# Shaping an antibody interface against a HicA family toxin

The starting design was an antibody Fv, made of heavy chain (HC) and light chain (LC) variable domains, seated across strands and loops of a bacterial addiction module toxin of the HicA family. All structures and binding outcomes described here were computed, not measured.

Target sequence: MAKHPNKHIRQAIEYAEQNGWTFVKAGPRSHLFGRLYCPRRDPDGHIFGVQSTPRVPENHARDIRRAVDRCEHPTE

Starting design: VH: QVQLVQSGAEVKKPGASVKVSCKAFGYTFTDHYIHWVRQAPGQGLEWVGWINPKSGETNYAQKFQGRVTMTRDTSISTAYMELSRLRSDDTAVYYCARAKQEFAILVIWGQGTMVTVSS VL: DIQMTQSPSSVSASVGDRVTIACRASESIGKLLNWYQQRPGKAPQLLIYAANLLLSGVPSRFSGSGSGTDFTLTINSLQPEDFATYYCQQDYSSSPTFGGGTKLEIK

The predicted pose of the binder on its target:
């Protein structure tokens, strides 16, 4: 699997995968590098688009980690 | 509970326009894109486009460029699809469906709106 | 546009059978392939996304496989409620496209 060029985003994707999320590489189009799917199998509510070149990579990586953490700590 | 409710059936003549509405219930309307998909009688599914309700940004299938306009009114949680210069081969059921971002992973669908174009 | 070709266009099978439906993309789409079930008179319902990820609540007798250009939907131990038309759909390009559908008829 081709790794994200930014180290912070790369590490956040690895964090997501360690927490049961599935990463699927996007095609060569647009701004997306790939998609992260929640282990709950709910792509309508728990999916995250990973950008190829976000404006502030560290913020994007933080947002990935936050999305993962919110899924691991549901309202139940 | 999450649901999309569409406007009722329409009968139109060739050359006219139709505007189908899709009202969202049970969630924050601006959190999901609205996709539109149509299905001619006895035929398969055809993607028409999406609208991002937060920004109003749209993306249309090339086939519909210049004839389709997608809008929304966030105050009433409603998306619209307007198709102009109707032809008989526009006769179809038109569905709205929500999806996270621009991804076409369509879990929640409206009930469909039959649009019949006949002379 | 990416063309999606399904085969067969229709199939008749008995309750308890295993049914396999094929979908081929005109160019590689990775794993960005979804499967939908549509019962007569109803909106489509998502079954599988990302080629092989089963949507929560969908019976485990449904499974998907493939990547690149060739994909398969398999229904193990066919049930009467599985009478429907099945569509594949690529989510790779900015303009998603559907296959032509496979109508499953229960004998």
């Amino acid at each position: 699997m081709a790794k994200h060029p930014n180290k912070h985003i790369r590490q956040a994707i690895e964090y997501a995968e360690q927490n049961g999320w599935t990463f699927v590489k996007a095609g060569p189009r647009s701004h997306l590098f790939g998609r992260l799917y929640c282990p709950r199998r709910d792509p309508d509510g728990h999916i995250f688009g990973v950008q190829s070149t976000p404006r502030v990579p560290e913020n994007h990586a933080r947002d990935i980690r936050r999305a993962v953490d919110r899924c691991e700590h549901p309202t139940e | 509970q999450v649901q999309l409710v569409q406007s009722g059936a329409e009968v139109k003549k060739p050359g006219a326009s139709v505007k189908v509405s899709c009202k969202a219930f049970g969630y924050t309307f601006t959190d999901h894109y609205i996709h539109w998909v149509r299905q001619a009688p006895g035929q398969g599914l055809e993607w028409v486009g999406w609208i991002n309700p937060k920004s109003g940004e749209t993306n249309y299938a090339q086939k519909f460029q210049g004839r389709v306009t997608m809008t929304r009114d966030t105050s009433i949680s409603t998306a619209y699809m307007e198709l102009s210069r109707l032809r008989s081969d526009d006769t179809a059921v038109y569905y709205c469906a929500r999806a996270k971002q621009e991804f076409a992973i369509l879990v929640i669908w409206g009930q469909g709106t039959m649009v019949t174009v006949s002379s | 546009d990416i063309q999606m070709t399904q085969s067969p266009s229709s199939v008749s099978a008995s309750v308890g059978d295993r049914v396999t439906i094929a979908c081929r993309a005109s160019e590689s789409i990775g794993k960005l392939l979804n499967w939908y079930q549509q019962r007569p008179g109803k909106a489509p319902q998502l079954l599988i996304y990302a080629a092989n990820l089963l949507l929560s609540g969908v019976p485990s007798r449904f499974s998907g496989s493939g990547s690149g250009t060739d994909f398969t939907l398999t229904i193990n131990s066919l049930q009467p409620e599985d009478f429907a038309t099945y569509y594949c759909q690529q989510d790779y390009s900015s303009s998603p496209t559907f296959g032509g559908g496979t109508k499953l008829e229960i004998k």

Residues are numbered sequentially along each chain, not by an antibody scheme, and those without an HC or LC label belong to the target.

Among the antibody's binding loops (CDRs), CDR-L3 met the target's Arg35 and its Gly27–Arg29 loop, while CDR-L1 lay against Val24 and Arg35. CDR-L2 covered Tyr37 and the loop carrying Arg41 and Pro43, and CDR-H3 reached from that loop to Ile47 and Arg35. Each round made changes to the working design, the best one found up to that point.

## The Arg35 strand and its neighbouring loops

Round 1 made the change LC Asp91→Ile in CDR-L3, and predicted affinity was far lower. The aspartate had formed a salt bridge with target Arg35 and hydrogen-bonded to it through its own backbone. The variant could not be placed reliably on the target, so its contacts are unknown. Isoleucine cannot balance an arginine's charge, which suggests that the ion pair anchored the complex.

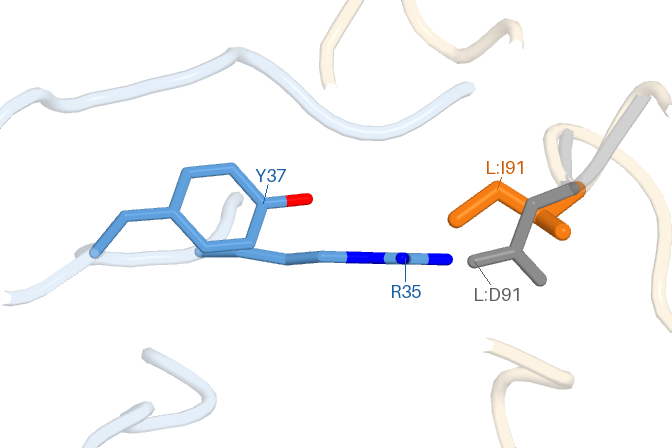
LC Asp91→Ile, overlaid on the earlier pose near Arg35 and Tyr37, with the old side chain gray, the new one orange and target residues blue. Only one of the repeated predictions is pictured each time, with dashes for its possible hydrogen bonds; the description keeps to bonds found in a majority of the models.

In round 2, LC Leu55→Phe in CDR-L2 ranked far better and became part of the working design. Leucine had touched only target Pro43, whereas phenylalanine lay along Arg41, Asp42 and Pro43. The heavy chain also adjusted, losing polar bonds to Asp44 and a contact with target Leu32, while HC Arg98 and HC Lys100 found hydrogen bonds to the backbone of the Asp42–Gly45 stretch. The broad ring probably fitted this loop more fully.

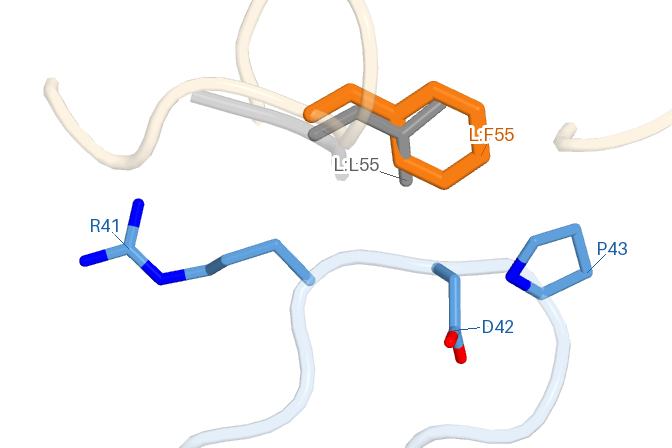
LC Leu55→Phe beside target Arg41, Asp42 and Pro43.

Round 3 combined HC Arg98→Met and HC Phe103→Tyr in CDR-H3 with LC Tyr92→Trp in CDR-L3, and underperformed in silico. Methionine lost the arginine's hydrogen bond to the Pro43 backbone, and HC Val107 and HC Ile108 also left that proline. HC Tyr103 kept the same partners, Arg35 and Ile47. Tryptophan spread over Ala26, Gly27 and Pro28 but gave up a bond to the Arg29 backbone. Any of these losses could have contributed.

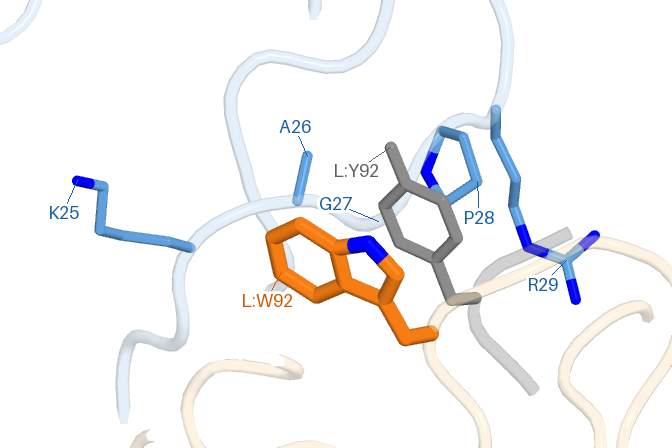
LC Tyr92→Trp with the target stretch from Lys25 to Arg29.

With LC Leu32→Lys in CDR-L1, round 4 ranked far worse. Both side chains rested against target Arg35, but lysine brought a positive charge close to the arginine's own. Repulsion is the likely explanation, and a new contact between HC Gln101 and His46 did not compensate.

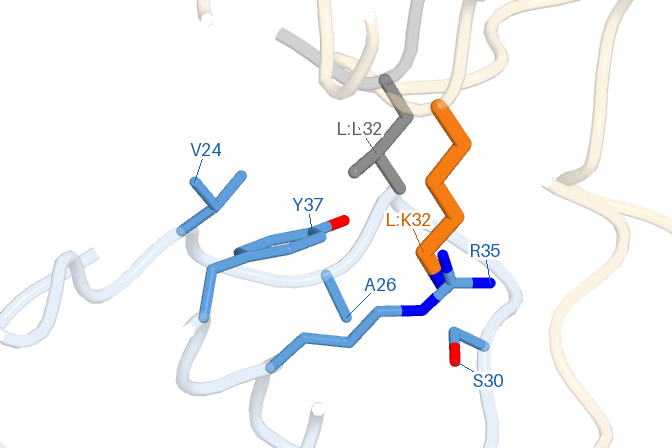
LC Leu32→Lys among target Val24, Ala26, Ser30, Arg35 and Tyr37.

Round 5 paired HC Arg98→Lys with LC Phe55→Ser, giving a much lower predicted affinity. Lysine kept the charge but not the hydrogen bond to the Pro43 backbone. Serine only grazed Arg41, where the ring had covered Arg41 through Pro43, and the LC Leu54 backbone lost its bond to Arg41. Both chains thus appeared to loosen their hold on the same loop.

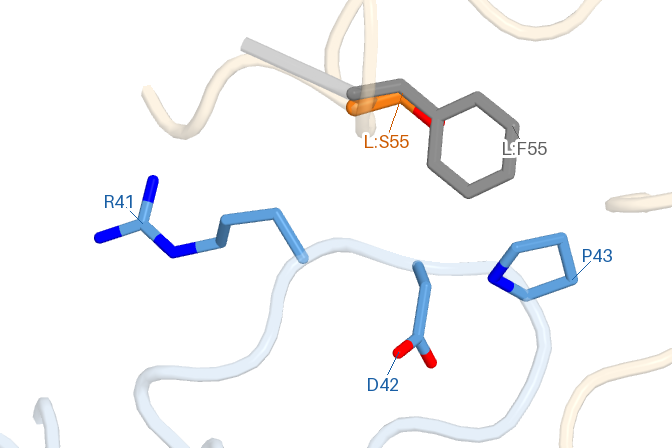
LC Phe55→Ser next to target Arg41, Asp42 and Pro43.

## CDR-H3 and the light chain's edge near Pro28

Round 6 introduced HC Ile105→Val and LC Tyr92→Asp, which together outperformed the working design in silico and were kept. HC position 105 made only glancing contact before and after. Aspartate replaced the tyrosine's packing on Gly27 and bond to the Arg29 backbone with a hydrogen bond to the Gly27 backbone. Elsewhere, LC Ser28 met Pro28 and LC Tyr49 bonded to the Arg40 backbone. A small acid may suit this arginine-rich neighbourhood, though neither change was tested alone.

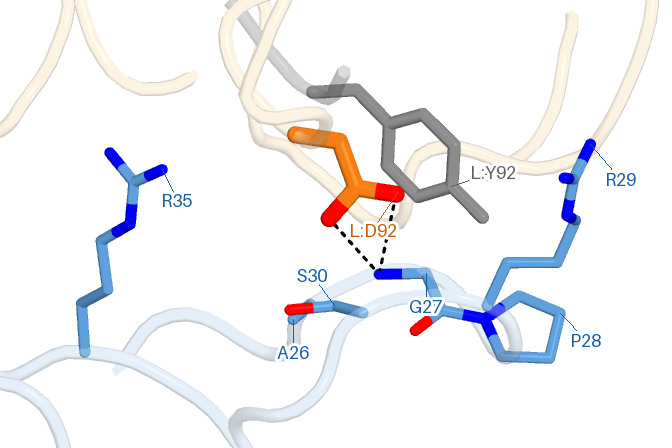
LC Tyr92→Asp with target Ala26 through Ser30 and Arg35.

HC Glu102→Asn, in round 7, left predicted affinity about the same and was not adopted. Neither residue at this CDR-H3 position made lasting contact with the target, which probably explains why removing the charge mattered little.

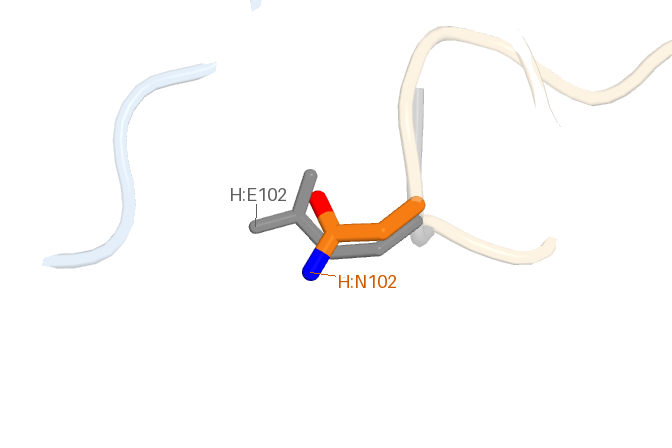
HC Glu102→Asn, with no target residue near enough to draw.

Round 8 brought together HC Lys100→Leu, HC Gln101→Gly and LC Lys31→Gly; predicted affinity was higher, and all three entered the working design. Leucine gave up hydrogen bonds to the Asp42 and Gly45 backbones but nestled against nonpolar Pro43 as well as Ile47. HC Gly101 shed the glutamine's contacts with His46 and Ile47. In CDR-L1, LC Gly31 lost contact with Val24 yet kept the backbone-to-backbone bond with Lys25. Better nonpolar packing, or fewer lysines facing a basic target, may have outweighed the losses.

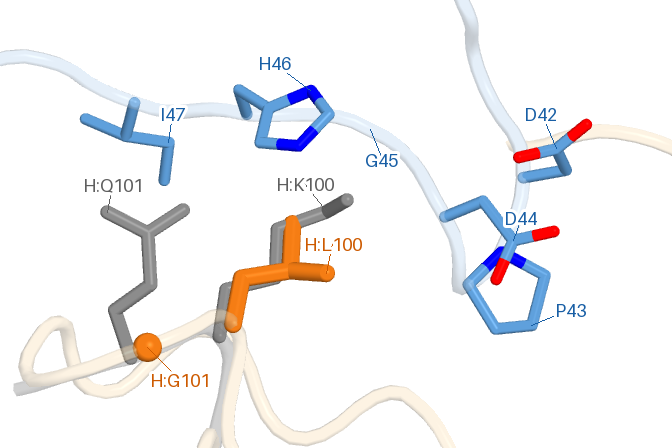
HC Lys100→Leu and HC Gln101→Gly along target Asp42 through Ile47.

Round 9 tried LC Glu27→Phe in CDR-L1, which ranked about level, so the glutamate stayed. A salt bridge with target Arg29 gave way to ring packing against Pro28 and Arg29. The two interactions may have been of similar worth, or this position may have contributed little either way.

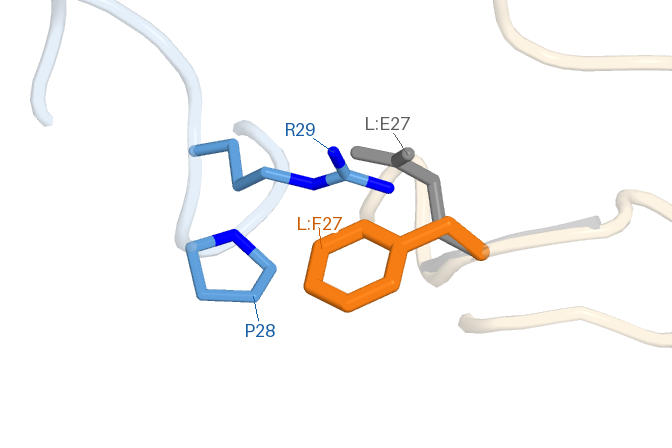
LC Glu27→Phe near target Pro28 and Arg29.

## The light chain across the Pro28 and Pro43 loops

Round 10 restored two starting residues through LC Phe55→Leu and LC Asp92→Tyr, and ranked worse. Leucine reached only Asp42, losing Arg41 and Pro43. Tyrosine traded the aspartate's hydrogen bonds to Gly27 and Ser30 for broader packing and bonds to the Arg29 and Ser30 backbones. Given round 2, the missing phenylalanine was a likely cause, and the tyrosine's wider reach did not rescue the pair.

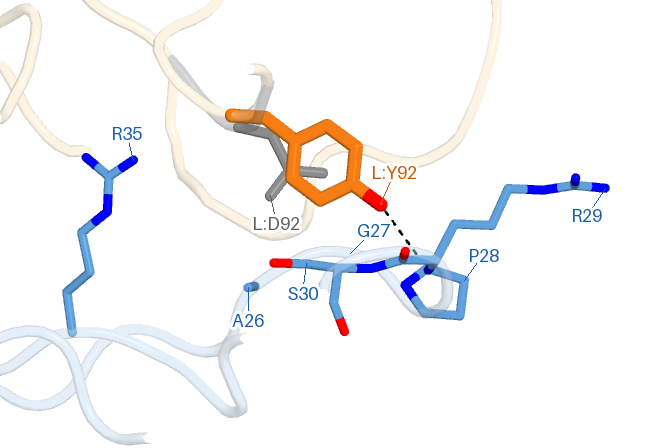
LC Asp92→Tyr against target Ala26 through Ser30, with Arg35.

Round 11 repeated LC Phe55→Leu and LC Asp92→Tyr with HC Leu100→Phe added, and it too underperformed the working design in silico. HC Phe100 extended the leucine's contacts to Asp42 and Gly45, and tyrosine again lay along the Gly27–Ser30 loop. However, LC Leu55 only brushed Arg41 and Asp42, and LC Leu32 left Val24. A ring on the heavy chain apparently could not replace the one removed from the light chain.

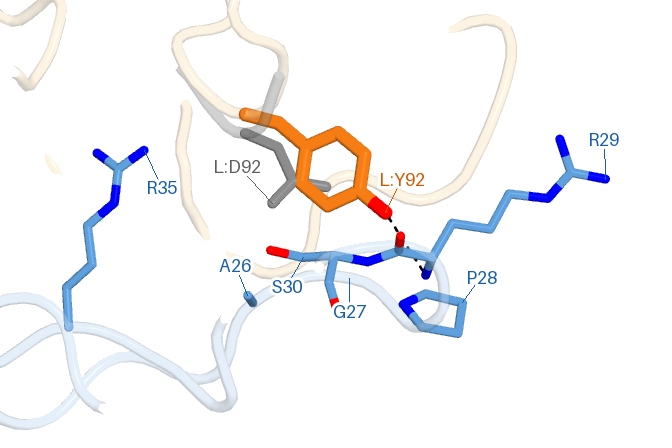
LC Asp92→Tyr in this variant, with target Ala26 through Ser30 and Arg35.

In round 12, LC Glu27→Tyr and the framework change LC Tyr49→Asp left the ranking essentially unchanged, and neither was kept. LC Tyr27 exchanged the Arg29 salt bridge for a hydrogen bond and packing at Pro28 and Arg29. LC Asp49 still touched Tyr37 and gained a salt bridge with Arg41, but lost the bond to the Arg40 backbone. Gains and losses may have cancelled.

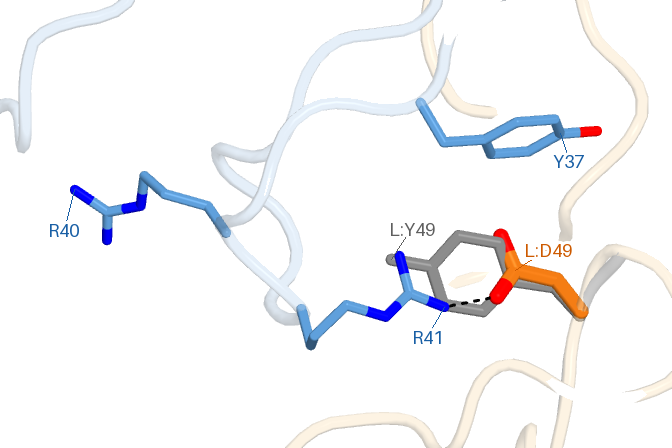
LC Tyr49→Asp with target Tyr37, Arg40 and Arg41.

## The strand surface from Val24 to Ile47

Round 13 tested LC Ala50→Met in CDR-L2, and predicted affinity was far lower. Alanine had sat against target Tyr37, and methionine reached Val24 as well. The contacts alone do not explain the drop, although a long side chain may have been cramped where a methyl group had fitted.

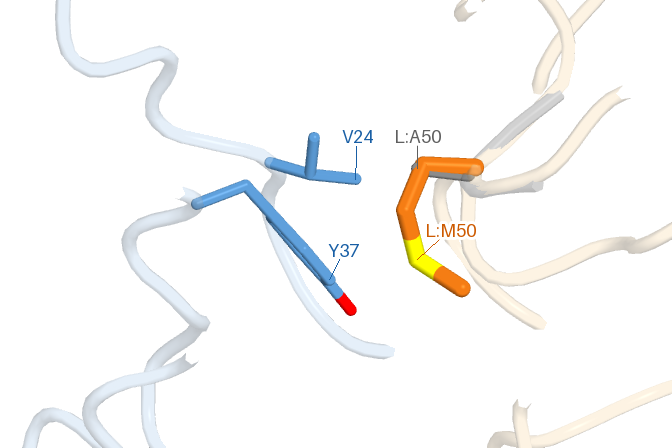
LC Ala50→Met facing target Val24 and Tyr37.

LC Gly30→Ser and LC Asp91→Arg, combined in round 14, ranked far worse. The CDR-L1 glycine had skimmed Lys25 through Gly27, and the aspartate had paired with Arg35. No dependable binding geometry emerged for the variant. The serine's part is unknown, but reversing the charge opposite Arg35 was the likelier cause, in line with round 1.

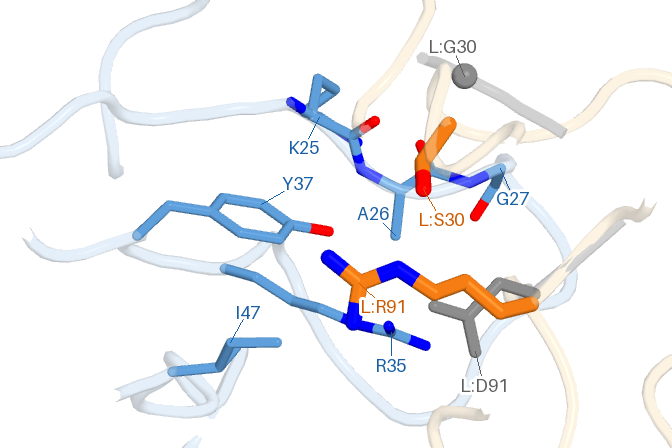
LC Gly30→Ser and LC Asp91→Arg, overlaid on the earlier pose with target Lys25 through Gly27, Arg35, Tyr37 and Ile47.

Round 15 joined HC Leu100→Phe with LC Gly31→Lys and gave a lower predicted affinity. Phenylalanine added Gly45 to the contacts with Pro43 and Ile47. Lysine made only faint contact with Val24 and Lys25, without the backbone bond, while LC Leu32 lost Val24 and LC Asp92 lost Ser30. This side of the light chain may have shifted, though lysine had allowed that backbone bond in an earlier design.

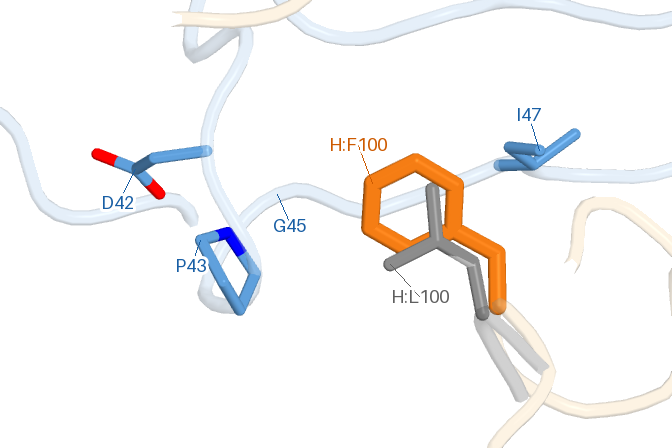
HC Leu100→Phe among target Asp42, Pro43, Gly45 and Ile47.

Round 16 made the changes HC Arg98→Phe and LC Ala50→Val, and the variant underperformed in silico. Phenylalanine touched Pro43 but could not reproduce the arginine's hydrogen bond. Valine, like methionine, reached Val24 in addition to Tyr37, and LC Leu53 lost its contact with Tyr37. Crowding, the missing bond or both could have been responsible.

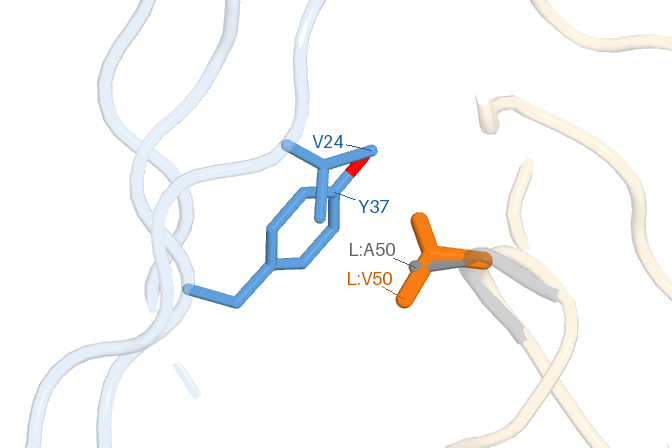
LC Ala50→Val beside target Val24 and Tyr37.

## What the target wants from a binder

The best design overall came from round 8. It carried HC Lys100→Leu, HC Gln101→Gly, HC Ile105→Val, LC Lys31→Gly, LC Leu55→Phe and LC Tyr92→Asp, ranked far better than the start, and had a confidently predicted interface.

Final design: VH: QVQLVQSGAEVKKPGASVKVSCKAFGYTFTDHYIHWVRQAPGQGLEWVGWINPKSGETNYAQKFQGRVTMTRDTSISTAYMELSRLRSDDTAVYYCARALGEFAVLVIWGQGTMVTVSS VL: DIQMTQSPSSVSASVGDRVTIACRASESIGGLLNWYQQRPGKAPQLLIYAANLLFSGVPSRFSGSGSGTDFTLTINSLQPEDFATYYCQQDDSSSPTFGGGTKLEIK

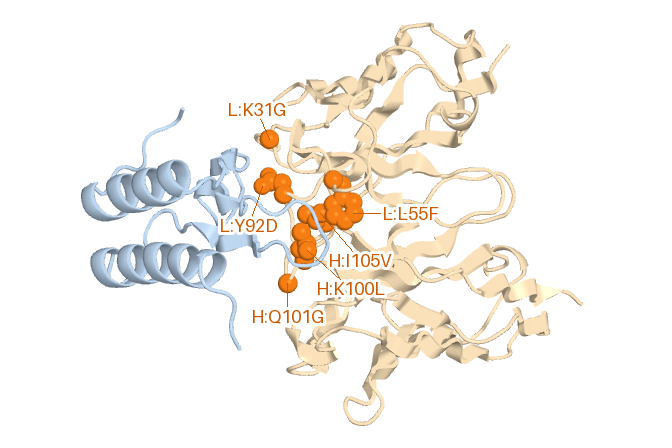
The final complex, with the target pale blue, the binder pale orange and side chains that differ from the start as orange spheres.

The predictions favor two anchors, each supported by a change made alone: an aspartate at LC 91 to pair with target Arg35, and a phenylalanine at LC 55 to cover Arg41 through Pro43. Over the strands, they favor nonpolar leucine at LC 32 and a side chain as small as alanine at LC 50. With less certainty, since the changes came in groups, they favor arginine at HC 98 to bond to the Pro43 backbone, leucine at HC 100 against Pro43 and Ile47, aspartate at LC 92, and glycines at LC 31 and HC 101. HC 102 and LC 27 tolerated the replacements tried.

The predictions argue against placing positive charge near Arg35, removing its acidic partner, shrinking LC 55 or enlarging LC 50. Touching more of the target was not enough to raise predicted affinity; charge and size apparently had to suit the site as well.